Mutating a nanobody against a Poribacteria microcompartment protein

The starting design was a 125-residue nanobody that could not be placed with any certainty on its target, a bacterial microcompartment domain-containing protein from a Poribacteria bacterium. All structures and binding effects here were computed, and none was measured.

Target: MPIRVEIINAPTEGTIRRLCRRMRFSDQREREEILSRRWGAVALIQGQVAEIFAAADRAEKAADVVIHEIVGACPQHVVVMAIFGDTAAVQAAVQAALEEGR

Starting nanobody: QVQLVESGGGVVQPGRSLRLSCAASGSDFRILRVGWYRQAPGKQRELVASINIASGATNYADSVKGRFTISRDNSKNTMYLQMNSLKPEDTAVYYCYAIVQIVKSAFSSRIELYWGQGTQVTVSS

Predicted starting complex, target first:
Amino acid sequence: MPIRVEIINAPTEGTIRRLCRRMRFSDQREREEILSRRWGAVALIQGQVAEIFAAADRAEKAADVVIHEIVGACPQHVVVMAIFGDTAAVQAAVQAALEEGR
Amino acid sequence: QVQLVESGGGVVQPGRSLRLSCAASGSDFRILRVGWYRQAPGKQRELVASINIASGATNYADSVKGRFTISRDNSKNTMYLQMNSLKPEDTAVYYCYAIVQIVKSAFSSRIELYWGQGTQVTVSS
């Protein structure tokens, strides 16, 4: 099953707040980082659990991005991750996420 | 939609060369990255080589560095993999892939991964 990617350029403040409602943060600094920065882009990557966790790891290693799982009404074993960063960083992260075997 | 067509596979003796080609066709897409994966029987698929279209930057698996060269011809939407000094360990089905951007609006796009059908490369005495 292929990984699906949607990219939102210059996301609105409303988009960021709606995404944050579906995240679980380890601490207050993680939440504040998401809400306080102006993000150039947000990518949503969707797929099977094992594939998406591996893809998110590749994305995080490839570029200066912040990644959070989007939790909620998820079909069996389908996961969504949100990748936040500058536009160039998000594009690099997404390309790494899609390239298997890196 | 995007279609990828590979060619150039075959059976060769160790130490010889092959050149693989991957031609992309279709409409309403922008290629961001192209490359090659390979899969030998009973093994995991592995990245062989890739090239970033905008920057020209290349990436190679350690097992092929110095022997394989990825290149492209932007005027023909064609990518090449020159495979020199072939070894039996290079035996695999080689798949071309492309990461493409499909623009949906000024503020939204979709990124998709496309695969070719594969071409067999066999290196044996």
């Amino acid at each position: 099953m292929p990984i699906r990617v949607e990219i939102i350029n210059a996301p609105t403040e409303g988009t960021i707040r709606r995404l944050c409602r579906r995240m679980r943060f380890s601490d207050q600094r993680e939440r504040e980082e998401i809400l306080s920065r102006r993000w150039g882009a947000v990518a949503l990557i969707q797929g099977q659990v094992a594939e998406i966790f591996a893809a998110a790891d590749r994305a995080e290693k490839a570029a200066d991005v912040v990644i959070h799982e989007i939790v909620g009404a998820c079909p069996q074993h389908v996961v969504v991750m949100a990748i936040f960063g500058d536009t160039a960083a998000v594009q690099a992260a997404v390309q790494a996420a899609l390239e298997e075997g890196r | 939609q995007v279609q990828l067509v590979e060619s150039g596979g075959g059976v060769v003796q160790p130490g010889r060369s092959l050149r693989l080609s991957c031609a992309a066709s279709g409409s309403d897409f922008r290629i961001l990255r192209v490359g090659w994966y390979r899969q030998a029987p009973g093994k995991q698929r592995e990245l062989v080589a890739s090239i970033n279209i905008a920057s020209g930057a290349t990436n190679y698996a350690d097992s092929v560095k110095g022997r394989f060269t990825i290149s492209r011809d932007n005027s023909k939407n064609t990518m090449y993999l020159q495979m020199n000094s072939l070894k039996p360990e290079d035996t695999a089905v080689y798949y071309c892939y492309a990461i493409v951007q499909i623009v949906k609006s000024a503020f939204s796009s979709r990124i998709e991964l496309y695969w070719g059908q594969g071409t067999q490369v066999t290196v044996s005495s």

Each variant was made from the best design so far, the baseline, and compared with it. Numbering is sequential along each chain, with no antibody scheme, and residues belong to the nanobody unless assigned to the target.

1. L32Y+R33K changed neighbouring CDR1 residues that had no defined partners. Set against the starting design, the variant was predicted to bind worse and was dropped. It too lacked a reliable position on the target, so no contact explained the loss.

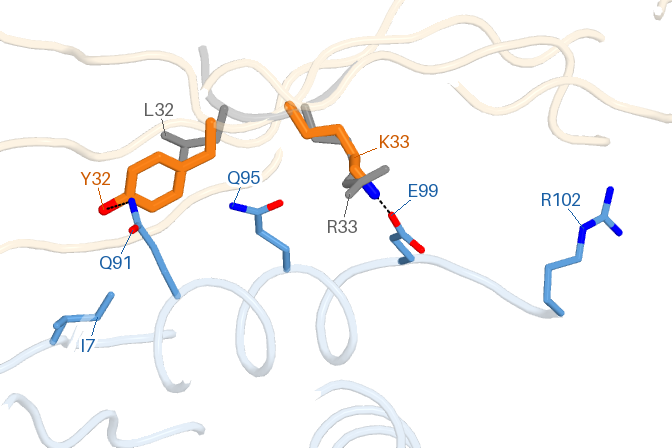
L32Y+R33K, with old side chains in gray, new ones in orange, and target I7, Q91, Q95, E99 and R102 in blue. Dashes in these pictures mark polar contacts in a single prediction; the text follows the consensus of the predictions, so the two can differ.

2. S109Y+R110S altered two CDR3 residues whose contacts were likewise unknown. Relative to the baseline, predicted binding was about the same, and the pair was not kept. Contacts did emerge: Y109 made a backbone-to-backbone hydrogen bond with target I7 and lay against target I7 and N9, while S110 hydrogen-bonded to the backbone of target V5.

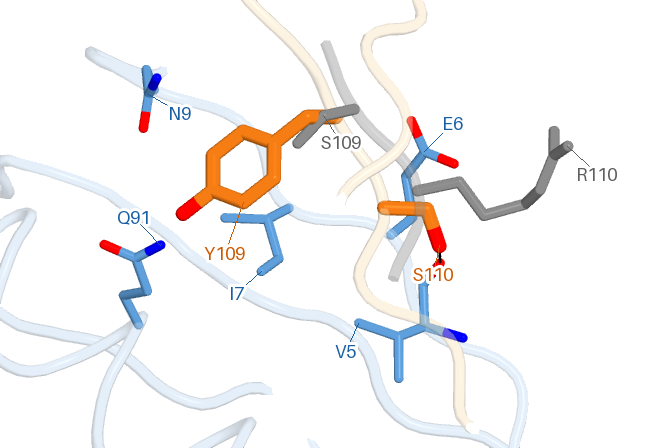
S109Y+R110S beside target V5, E6, I7, N9 and Q91.

3. F107N+S109W removed one aromatic ring from the unplaced CDR3 and added a larger aromatic group nearby. This hurt predicted binding. With no dependable complex to inspect, neither mutation could be singled out.

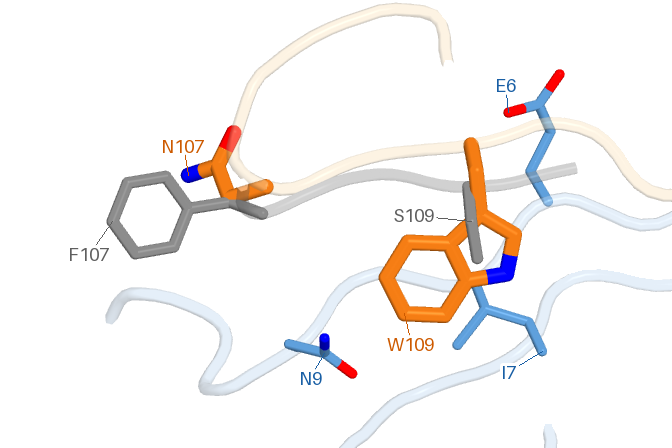
F107N+S109W with target E6, I7 and N9.

4. I111M replaced a branched CDR3 side chain, which had no assignable contacts, with a longer, flexible one. Computed binding was superior, and the variant became the baseline. The nanobody now had a defined position, with M111 against target strand residues V5 and I7 and helix residues Q91, V94, Q95 and L98. Methionine probably reached between strand and helix more easily than isoleucine.

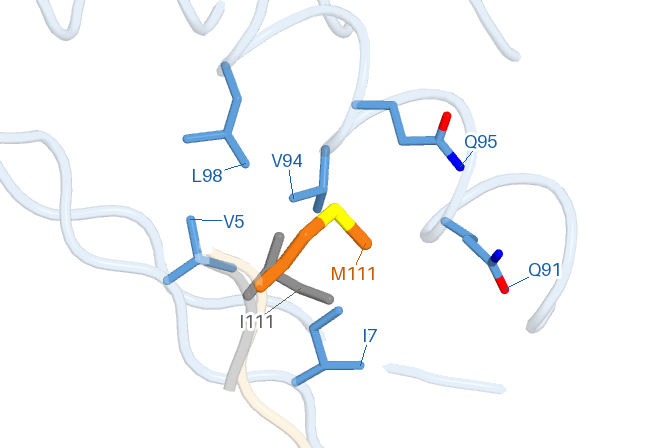
I111M among target V5, I7, Q91, V94, Q95 and L98.

5. E112F put a ring where glutamate had only grazed target L98. The variant was expected to bind worse than the baseline. F112 found no lasting partner, and although R110 gained a salt bridge to target E6, M111 lost its packing with target L98. The ring may have disturbed how the neighbouring methionine sat.

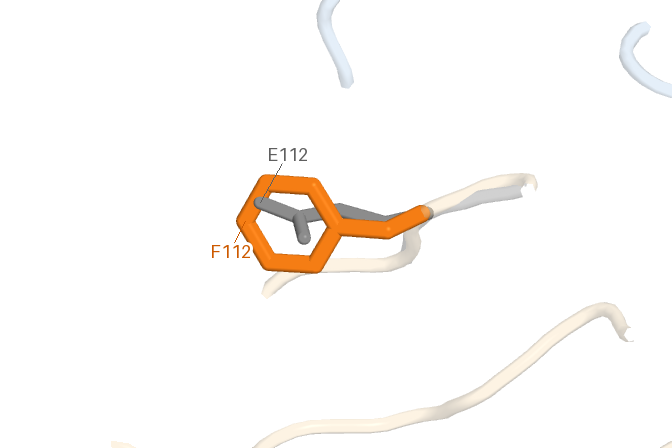
E112F, with no target residue near enough to draw.

6. F107Y added a hydroxyl to a residue that paired its backbone with target N9 and rested on target A10. It neither helped nor hurt predicted binding and was left out. The packing went, but the backbone hydrogen bond survived and may have mattered more.

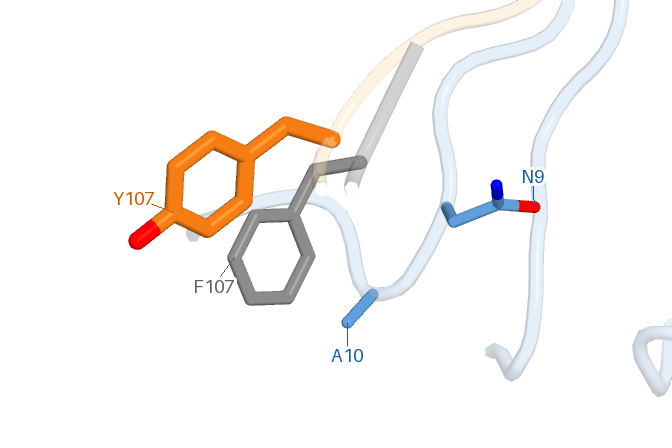
F107Y next to target N9 and A10.

7. S108A took the hydroxyl from a serine that brushed target E6 and I7. Modelled binding was indistinguishable from the baseline, so serine stayed. Alanine only skimmed target I7, and the hydroxyl had apparently contributed little.

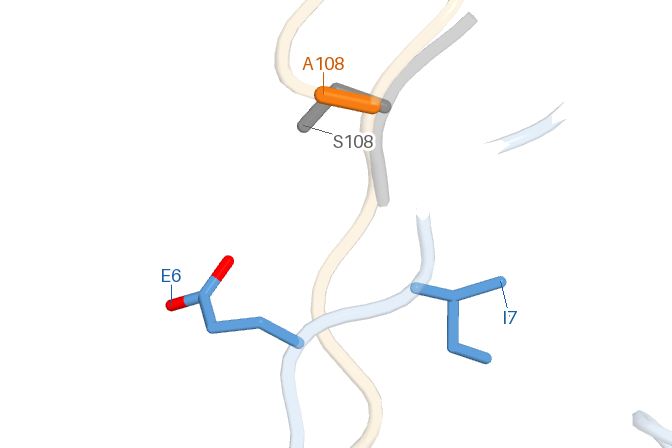
S108A alongside target E6 and I7.

8. R33K+S109Y changed an arginine salt-bridged to target E99 and a serine paired through its backbone with target I7. The variant was predicted to bind better, and both mutations were carried forward. Each new residue kept the old interaction and added packing against the same partner. That plausibly outweighed the contacts lost between L32 and target Q95 and between F107 and target A10, though the credit could not be divided.

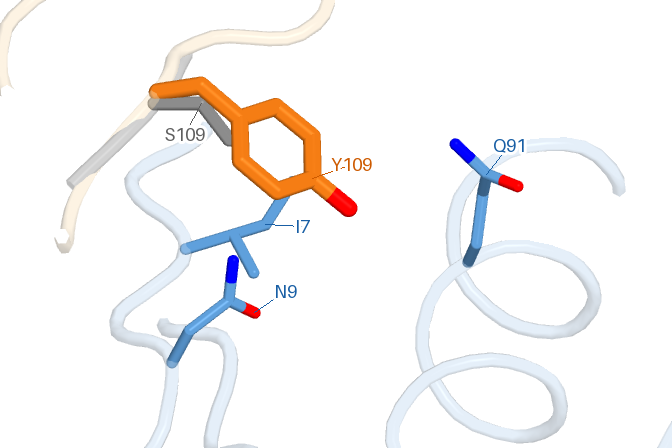
S109Y with target I7, N9 and Q91.

9. Q101K put a positive charge on a CDR3 position in marginal contact with target Q91. It helped computed binding and joined the baseline. Lysine touched that residue just as lightly, while F107 regained target A10 and M111 lost its packing with target I7. These contacts did not explain the gain.

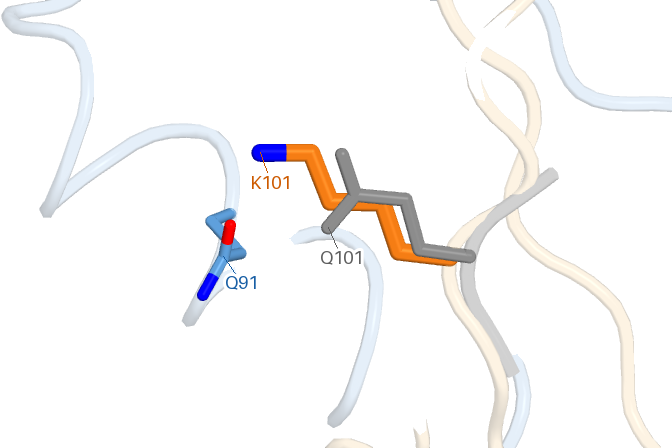
Q101K near target Q91.

10. F107Y was tried on this newer baseline, where F107 again had its backbone bond to target N9 and leaned on target A10. Predicted binding matched the baseline, and phenylalanine remained. Tyrosine preserved both contacts this time, suggesting that either ring served.

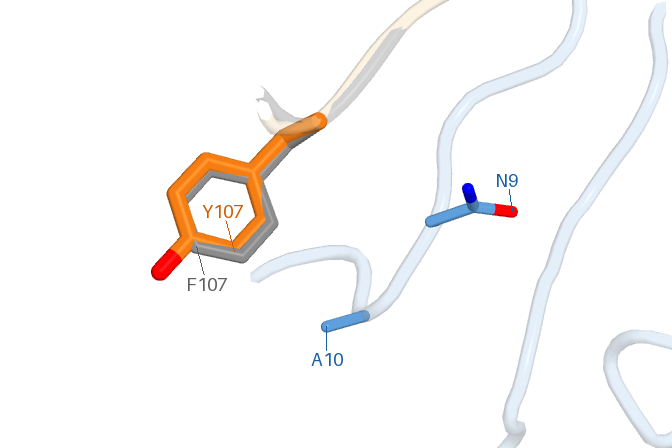
F107Y and target residues N9 and A10.

11. E112I replaced the glutamate at the edge of target L98 with a branched hydrophobic residue. The variant was expected to bind about as well and was not adopted. Isoleucine made the same glancing contact. The charge thus seemed dispensable, which pointed to size or shape as the earlier problem with phenylalanine.

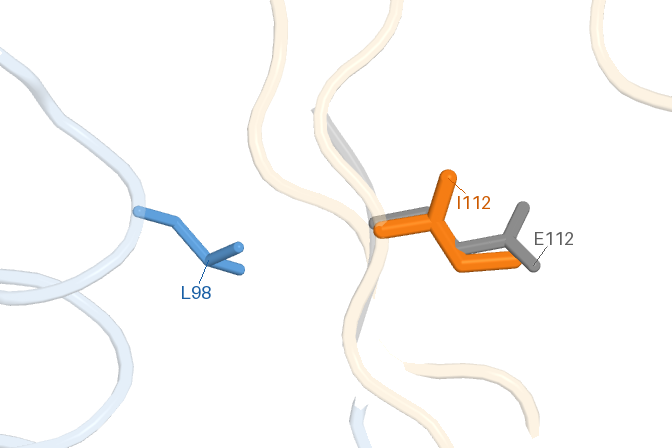
E112I beside target L98.

12. Y109E put an acid in place of the tyrosine that lay on target I7 and bonded to its backbone. This hurt modelled binding. Yet glutamate kept both interactions and added a hydrogen bond to target N9, and M111 recovered target I7, so the contacts alone did not account for it. Perhaps a charge was costly against isoleucine, on a target strand already carrying E6.

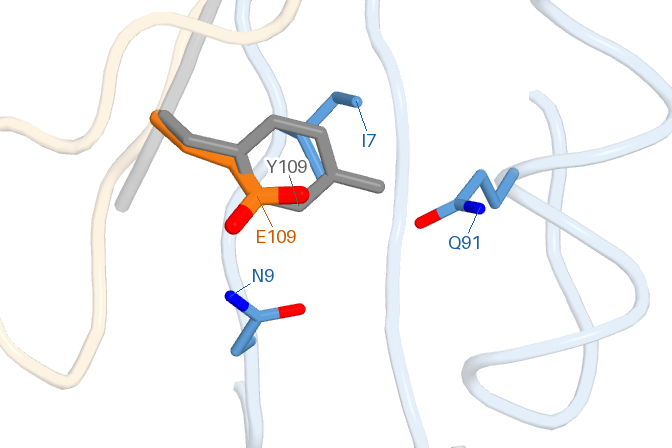
Y109E with target I7, N9 and Q91.

13. K104Y+M111E changed a lysine salt-bridged to target E6 and the methionine lodged against target Q91, V94, Q95 and L98. Against the baseline, predicted binding was far inferior, and the nanobody could no longer be placed reliably. Putting a carboxylate into a largely hydrophobic site was a likely cause, but losing the salt bridge could also have contributed.

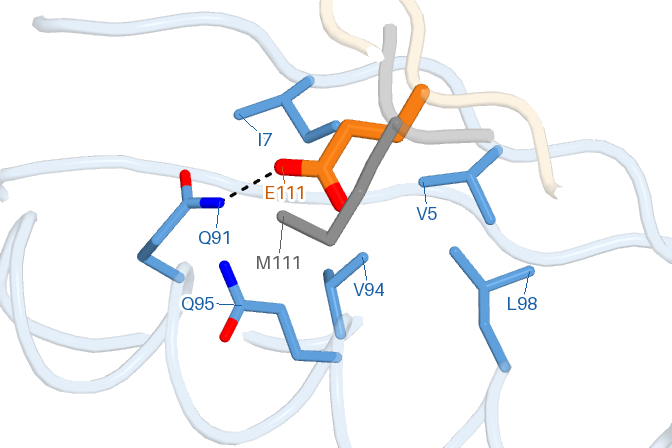
M111E among target V5, I7, Q91, V94, Q95 and L98.

14. S108Y+R110S replaced a serine that scarcely reached target I7 and an arginine lying against target E6. The variant was computed to bind better and became the baseline. Y108 packed against target I8, S110 hydrogen-bonded to the backbone of target V5, and framework W115 met target R102. Together the mutations probably fitted CDR3 more closely along the strand, though neither was tested alone.

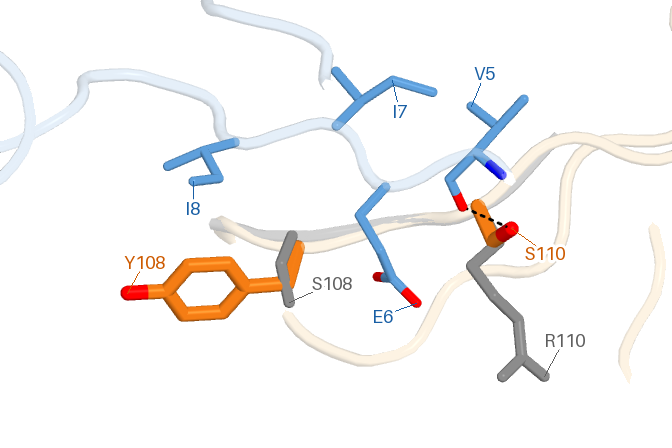
S108Y+R110S with target V5, E6, I7 and I8.

15. K33Y+M111E replaced the lysine paired with target E99 and the methionine, which in this baseline touched target I7 as well as the helix. It greatly hurt predicted binding, and again no trustworthy complex emerged. Both variants containing M111E had now lost their placement, which implicated the glutamate, although each also removed a salt bridge.

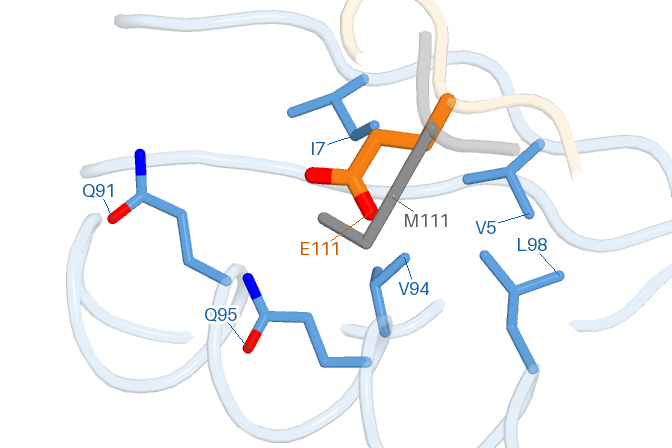
M111E and target residues V5, I7, Q91, V94, Q95 and L98.

16. I99Y enlarged a CDR3 residue seated on target Q95 and E99. Its modelled binding was far inferior to the baseline's. Tyrosine packed against target L98 and E99 and hydrogen-bonded to the backbone of target L98 and E100. However, Y97 lost its hydrogen bond and packing with target E99, and L32 came off target Q91. The ring was probably too large to let those residues stay on the helix.

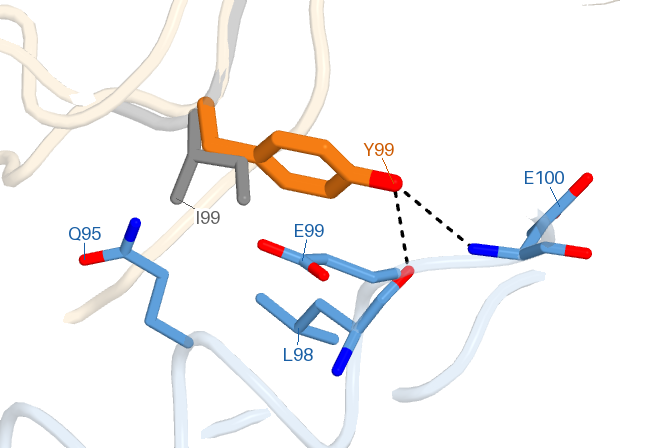
I99Y beside target Q95, L98, E99 and E100.

17. L32Q+I99V made the residue against target Q91 polar and shortened the one on target Q95 and E99. Relative to the baseline, the variant was predicted to bind worse. Q32 traded packing for a hydrogen bond to target Q91, while V99 kept the same partners. Reduced hydrophobic contact at either position could have been responsible.

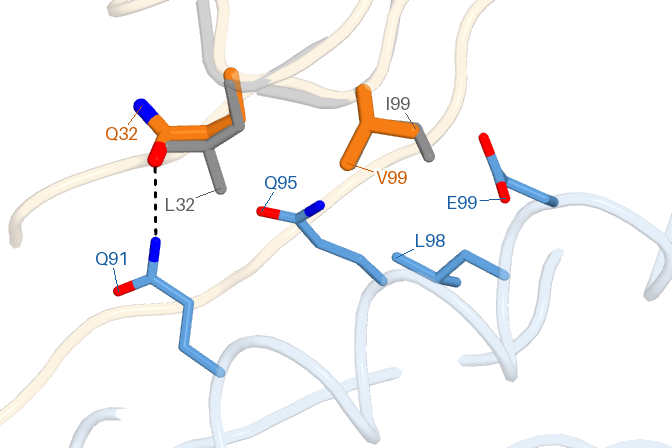
L32Q+I99V with target Q91, Q95, L98 and E99.

18. K33Y+S110W put aromatics in place of the lysine bridging to target E99 and the serine bonded to the backbone of target V5. This hurt computed binding severely. Both polar interactions disappeared: Y33 lay on target Q95, and W110 merely brushed target V5, E6 and I7. I99 gained target L98 as M111 lost it, and Y109 gained target N9. The added packing apparently could not repay these losses, and either mutation may have been to blame.

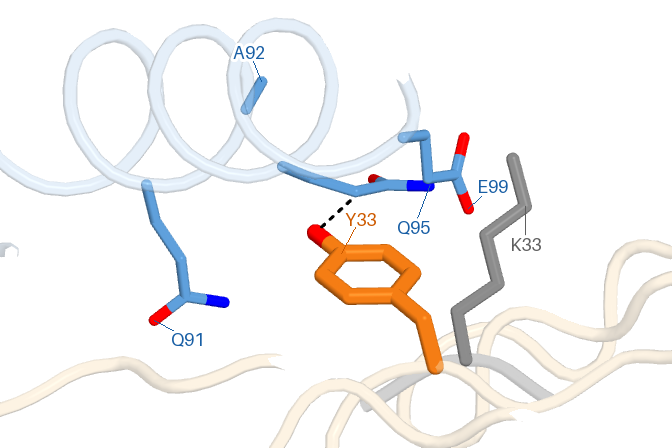
K33Y near target Q91, A92, Q95 and E99.

19. L113I moved the branch point of a CDR3 side chain in faint contact with target L98 and G101. Predicted binding was indistinguishable from the baseline, and leucine was retained. Isoleucine packed against target L98 while W115 lost target R102, possibly an even trade.

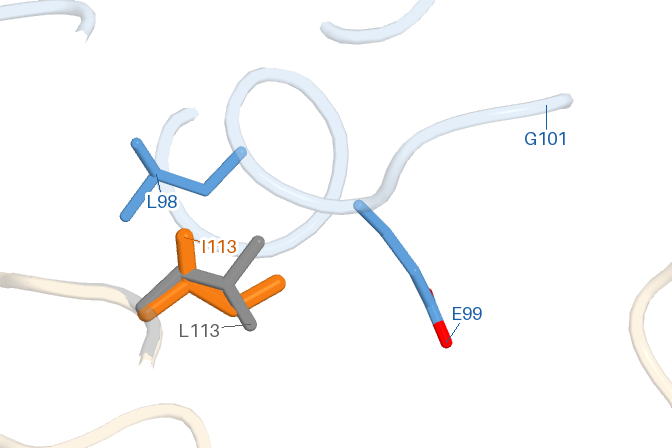
L113I with target L98, E99 and G101.

The best design overall was variant 14, carrying R33K+Q101K+S108Y+S109Y+R110S+I111M. It was predicted to bind far better than the starting nanobody, through a confidently modelled interface.

Final nanobody: QVQLVESGGGVVQPGRSLRLSCAASGSDFRILKVGWYRQAPGKQRELVASINIASGATNYADSVKGRFTISRDNSKNTMYLQMNSLKPEDTAVYYCYAIVKIVKSAFYYSMELYWGQGTQVTVSS

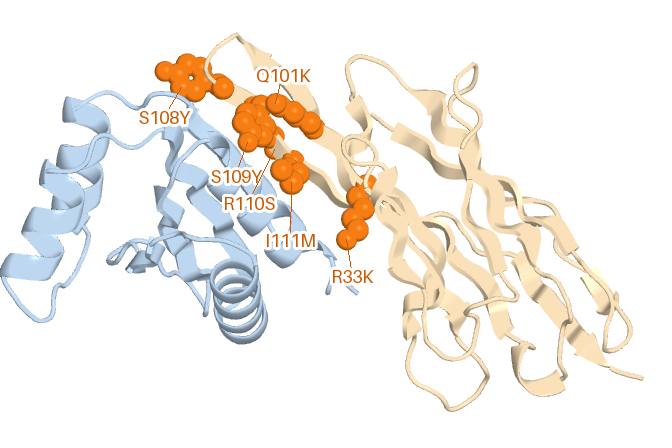
The whole final complex, with the target in pale blue, the nanobody in pale orange, and side chains that differ from the start as orange spheres.

The predictions favored a binder that engaged both the target's N-terminal strand and its C-terminal helix, with a flexible hydrophobic residue, M111, between them. Along the strand, they favored backbone hydrogen bonds from positions 107 and 109 to target N9 and I7, and aromatic side chains at 107, 108 and 109 against target A10, I8 and I7, respectively. A small polar S110 bonded to the backbone of target V5, and K104 paired with target E6.

On the helix, the favored arrangement had aliphatic L32 against target Q91 and I99 against target Q95 and E99. A positive charge at 33 and a hydrogen bond from Y97 also met target E99, and W115 rested on target R102 just beyond. Lysine was preferred at 101 for no evident structural reason, while 112 and 113 tolerated isoleucine.

The predictions argued against an acid at 109 and a bulky ring at 99 or 112. From paired mutations only, they also argued against an acid at 111, aromatics at 33, 104 or 110, and less hydrophobic residues at 32 and 99. New hydrogen bonds were not enough when they came at the expense of packing on the helix.